User: The target is a GNAT family acetyltransferase from Bacillales, with this sequence: MVSRGHVYRLVDLASLIVKVRGEPVGAATYRFDDNGGCELMSLNTTKPGVGVGTRLLMAVEDEARAAGCQSVWLITSNDNVEALRFYQRRGYRIKAVYPGAIDEARKIKPAIPVIGNHGIEIHDEIELAKEVGVR

The starting design is a 66-residue minibinder: SSEKDLRQILKAILKSLGVEVSEEEFENILEKLKGSKVEVVYKDGDVEILKLKPENVDMEIIPRPV

Where does it sit?

Advisor: All structures and effects described here come from computational prediction of the interface, not from measurement. The binder's second strand pairs with the target strand running from Ser15 to Lys19. Its first helix lies alongside, over target Ile17, Pro24 and Ala27, and its C-terminal tail follows the target from Val11 back to Val7. Each round is compared with the template, the best design so far.

User: What does Q8I/V57F/D58E do in the first round?

Advisor: It gives a poorer predicted binder and is dropped. In the first helix, Ile8 loses the contact Gln8 makes with target Pro24. In the tail, Phe57 keeps the valine's contacts with target Leu10 and Val11, but Glu58 only grazes target Arg9, where Asp58 forms a salt bridge. Either loss could matter, and the round cannot separate them.

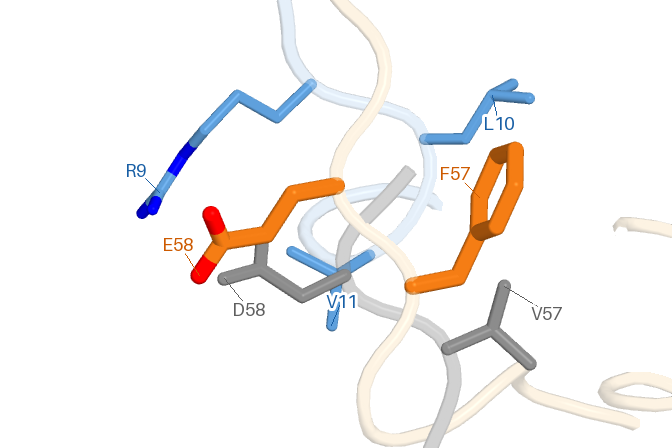
V57F and D58E near target Arg9, Leu10 and Val11, with old side chains in gray, new ones in orange and target residues in blue. The close-ups each come from a single predicted structure, whose polar contacts are dashed; some don't hold up in repeat predictions, and the text doesn't count them.

User: What about L17A, in the first helix?

Advisor: Predicted binding is weaker, so Leu17 stays. The leucine rests against target Leu13 and Thr29, whereas alanine makes no lasting contact. The binder's Met59 and Ile61 also lose some packing. A methyl group is probably too short to cover this largely nonpolar patch.

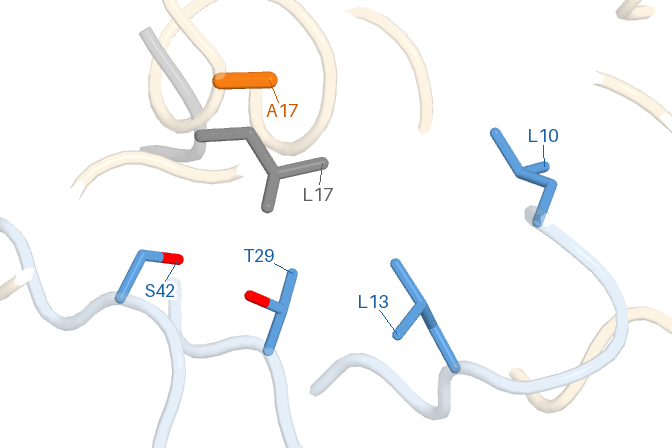
L17A beside target Leu10, Leu13, Thr29 and Ser42.

User: And L50D, in the second strand?

Advisor: It ranks far worse and is discarded. Leu50 makes a backbone hydrogen bond with target Ile17 and lies against target Lys19. With aspartate, the complex cannot be modelled reliably, so its contacts are unknown. Aspartate is a poor strand former and offers little nonpolar surface, which may weaken the pairing in this template.

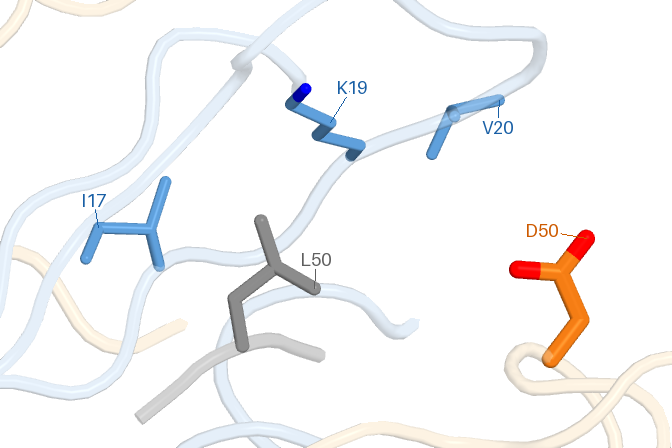
L50D laid onto the earlier design's pose, near target Ile17, Lys19 and Val20.

User: How does Q8N/A12K/L50Y fare?

Advisor: The combination is predicted to be deleterious and is not kept. Tyr50 preserves the leucine's contacts. In the first helix, Lys12 reaches target Asn44 and Thr46, beyond the range of alanine, but Asn8 loses target Pro24. The binder also gives up the salt bridge from Asp5 to target Lys19 and the hydrogen bond from Ser16 to target Ser42. The cost may lie in the helix, though no mutation is isolated.

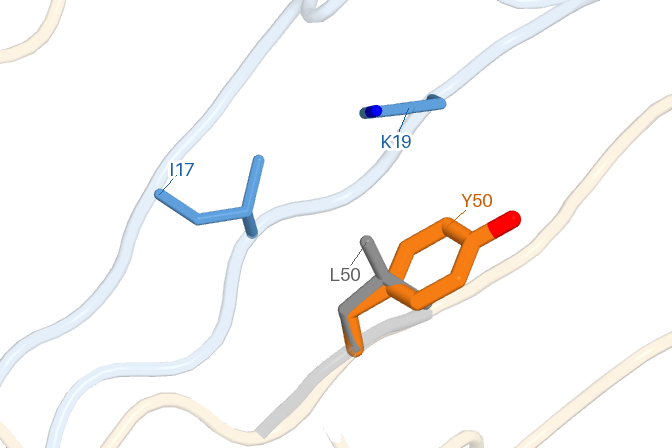
L50Y next to target Ile17 and Lys19.

User: What happens with D5E?

Advisor: Predicted binding is improved, and this becomes the template. Glu5, in the first helix, keeps the salt bridge to target Lys19, and its extra methylene may let the charges meet more comfortably. The new contacts are far away in the tail, where Ile61 meets target Leu13 and Val66 meets target Met41 and Tyr87. The local contacts alone do not explain the gain.

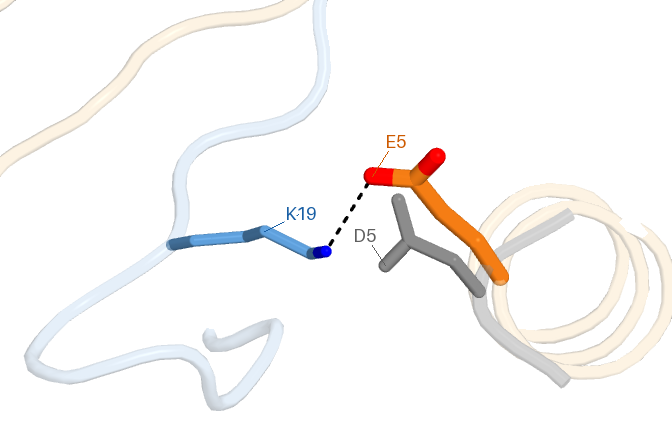
D5E facing target Lys19.

User: What does R64Y do in the tail?

Advisor: It is predicted to be neutral, so the template stands. Arg64 only brushes target Met41, while the tyrosine lies against target Ile112 and Pro113. An aromatic ring suits those nonpolar neighbours, but the added contact brings no evident benefit.

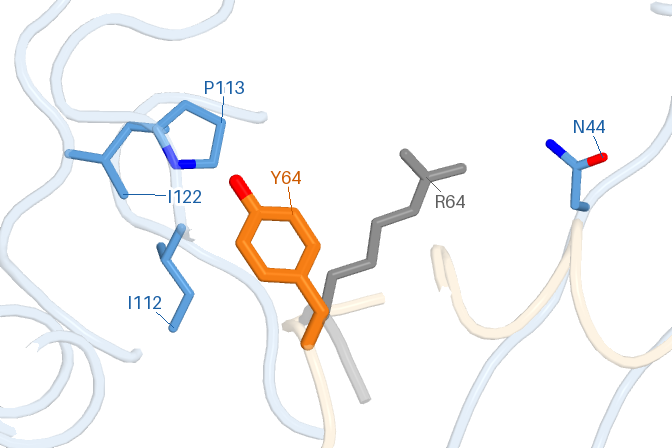
R64Y with target Asn44, Ile112, Pro113 and Ile122.

User: And V66L, at the C-terminus?

Advisor: Predicted binding is unchanged, and Val66 stays. Both residues nestle against target Leu40, Met41 and Ser42, with backbone hydrogen bonds to target Ile75 and Asn80. Leucine trades target Tyr87 for Leu43 and Leu74, so the site seems to accept either aliphatic shape.

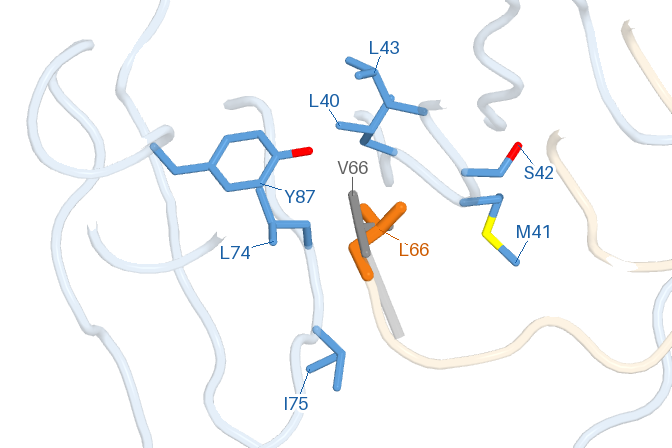
V66L among target Leu40, Met41, Ser42, Leu43, Leu74, Ile75 and Tyr87.

User: E48G removes a side chain from the second strand. What follows?

Advisor: The design ranks about the same, and the mutation is not adopted. Glu48 holds target Lys19 through a backbone hydrogen bond, which glycine also makes. The side chain appears to contribute little here.

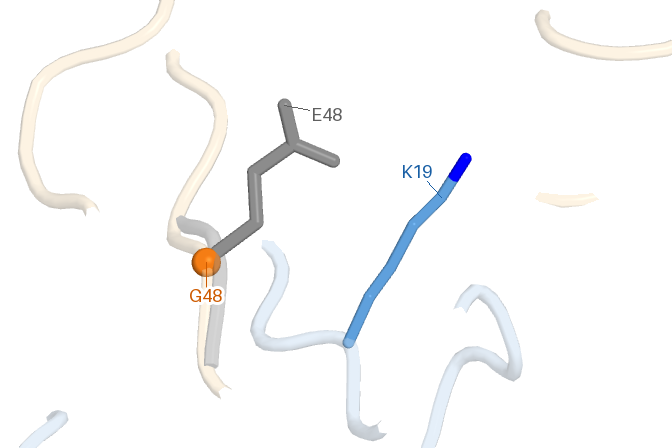
E48G opposite target Lys19.

User: What about L52I, further along that strand?

Advisor: This is a better predicted binder and the new template. Both residues make the same backbone hydrogen bond with target Ser15. Elsewhere, the binder's Ala12 settles against target Ile17, and Val66 loses its bond to target Asn80. These shifts offer no clear explanation. Beta-branched residues favor strands, so isoleucine may steady the pairing.

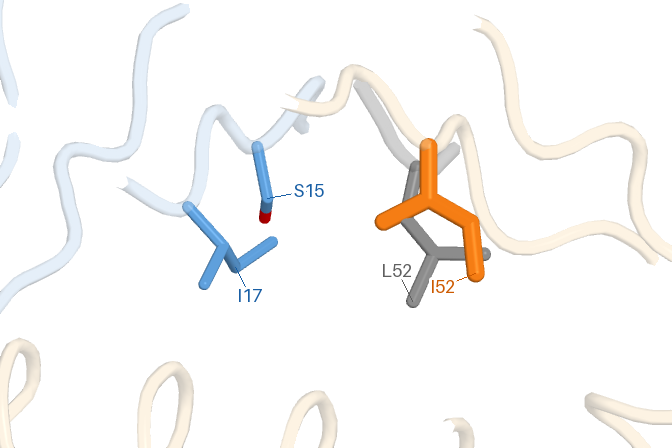
L52I near target Ser15 and Ile17.

User: How does A12F/I49M/L50D turn out?

Advisor: Predicted binding is reduced, and the mutations are dropped. Phe12 spreads over target Val25 to Ala27 and Asn44 to Thr46. In the strand, Met49 touches the same target residues as isoleucine: Leu16, Val18, Arg55, Leu56 and Ala59. Asp50 keeps its backbone bond and forms a salt bridge with target Lys19, so aspartate can be accommodated in this background. Given its earlier result alone, it is still a plausible source of the loss.

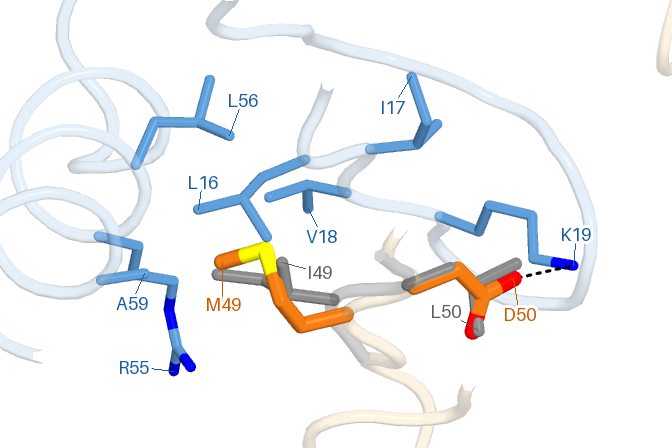
I49M and L50D with target Leu16, Ile17, Val18, Lys19, Arg55, Leu56 and Ala59.

User: And A12F/P54F/R64K?

Advisor: Predicted binding is stronger, and all three mutations enter the template. Where Ala12 touches only target Ile17, Phe12 covers target Gly26, Ala27 and Asn44 to Thr46, whose small or short side chains plausibly leave room for a ring. Phe54, just past the strand, keeps the proline's contact with target Leu10 and adds packing and a backbone hydrogen bond with target Leu13. Unlike proline, it has an amide hydrogen to donate.

Lys64 remains as peripheral as the arginine, and the binder's Ser16 switches its hydrogen bond from target Ser42 to Asn44. The phenylalanines are the likelier contributors, but neither is tested alone.

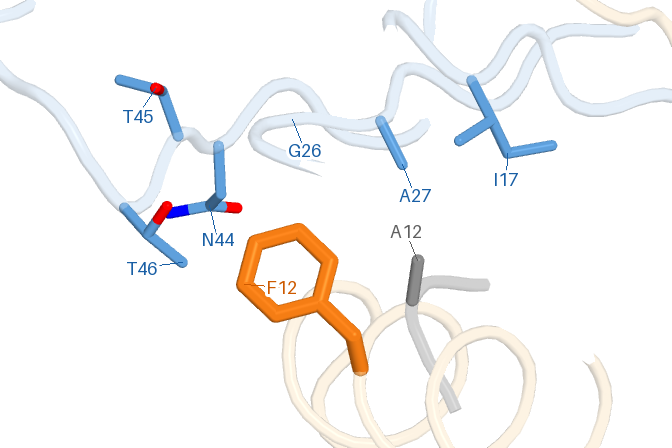
A12F with target Ile17, Gly26, Ala27, Asn44, Thr45 and Thr46.

User: What is the effect of E5L/G18A/D46E?

Advisor: The set ranks worse and is left behind. Leu5 still touches target Pro24 but cannot form a salt bridge with target Lys19. Just after the first helix, Ala18 loses the glycine's backbone hydrogen bond to target Lys109. Glu46, in the loop before the second strand, retains all the aspartate's interactions with target Arg21, so suspicion falls mainly on the other two.

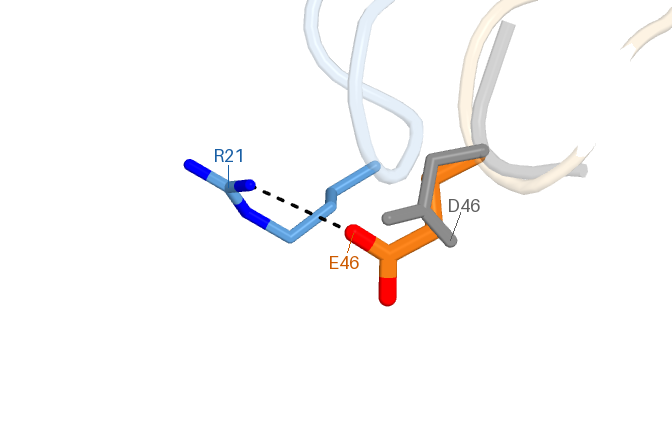
D46E beside target Arg21.

User: What about L17W?

Advisor: Its predicted effect is neutral, and leucine is retained. In this template, Leu17 contacts target Thr29, Met41 and Ser42. Tryptophan gives up Ser42, reaches target Leu10 and Leu13, and hydrogen-bonds to Thr29, while several other helix contacts rearrange. Taken with the alanine result, this suggests the position needs nonpolar bulk, and that leucine supplies enough.

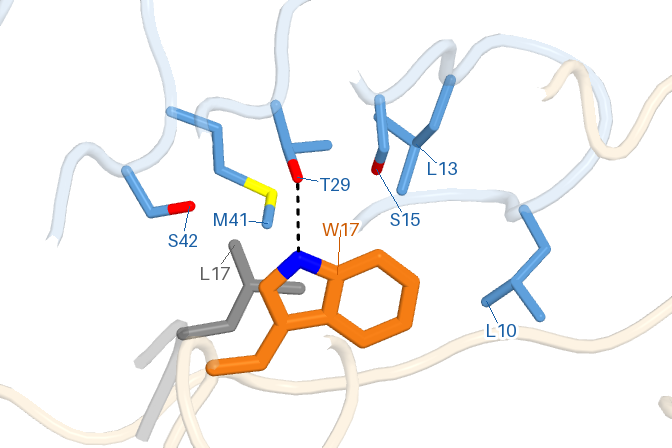
L17W amid target Leu10, Leu13, Ser15, Thr29, Met41 and Ser42.

User: And M59Y, in the tail?

Advisor: The ranking holds about level, so Met59 stays. Both residues lie against target Leu10 and pair with its backbone, which suggests that either large side chain serves. The binder's Asp58 regains its salt bridge to target Arg9, with no apparent benefit.

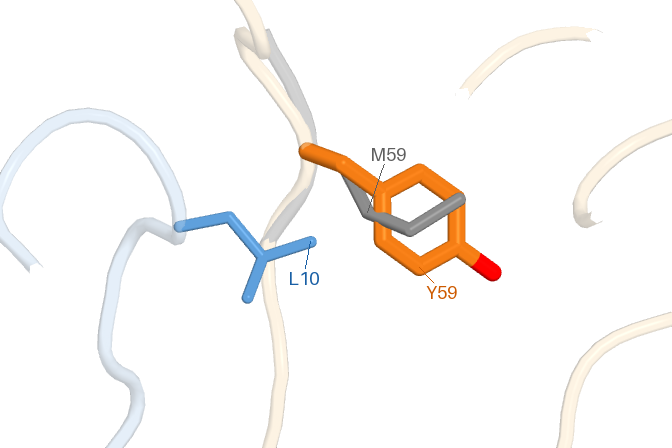
M59Y against target Leu10.

User: What comes of I9V/S16L/D46N?

Advisor: The result is a poorer predicted binder, and the template stands. The shorter Val9 keeps target Ile17 but loses Pro24. Leu16 touches target Ala27 and Asn44 but lacks the hydroxyl that bonds to Asn44. Asn46 keeps its packing and backbone bond with target Arg21 but, being uncharged, loses the salt bridge. Each mutation removes something, so none can be singled out.

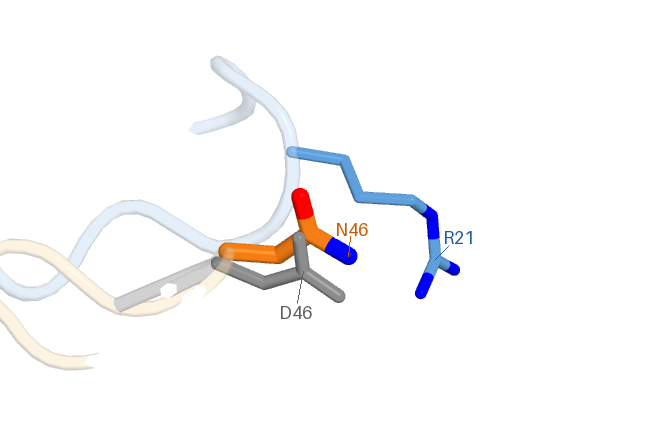
D46N next to target Arg21.

User: What does L30F do, in the second helix?

Advisor: Predicted binding is essentially unchanged, and it is not kept. Neither residue makes a lasting contact with the target, which probably explains the indifference.

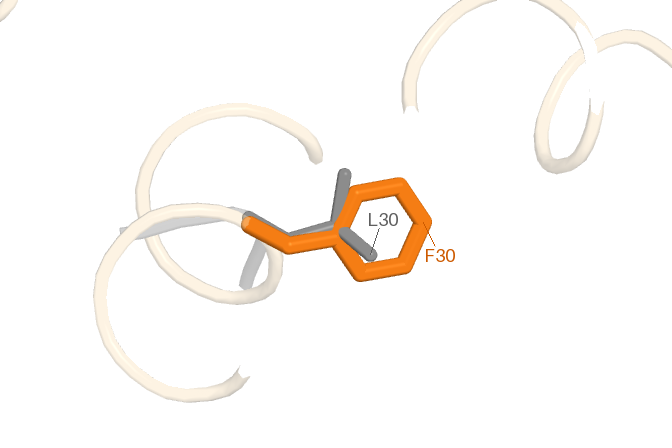
L30F, with no target residue close enough to be drawn.

User: Which design is best overall?

Advisor: The one carrying D5E/A12F/L52I/P54F/R64K, which ranks far better than the start and has a confidently predicted interface: SSEKELRQILKFILKSLGVEVSEEEFENILEKLKGSKVEVVYKDGDVEILKIKFENVDMEIIPKPV

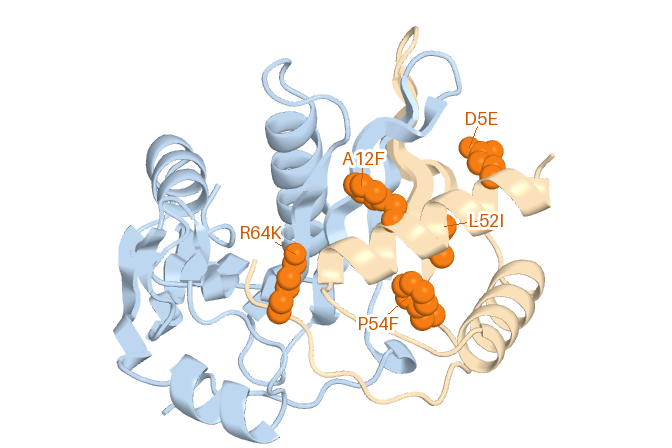
The whole final complex, with the target in pale blue, the binder in pale orange and side chains that differ from the start as orange spheres.

User: What does this target want from a binder?

Advisor: The predictions favor backbone pairing along the target's exposed edge, with binder positions 48, 50 and 52 meeting target Lys19, Ile17 and Ser15, and the tail continuing along target Leu13 to Tyr8. They favor strand-friendly nonpolar residues such as Leu50 and Ile52, and a leucine-sized or larger hydrophobe at 17. Phenylalanines at 12 and 54 belong to the best design, though their support comes from a combined change. Valine or leucine suits the terminal site at 66.

The favored polar contacts are binder Glu5 with target Lys19 and, on evidence from combined mutations only, an acid at 46 with target Arg21, Ser16 with target Asn44, and Gly18 with target Lys109. The predictions argue against aspartate at 50, alanine at 17 and, less firmly, stripping away those polar contacts. The substitutions tried singly at 30, 48, 59 and 64 make little predicted difference.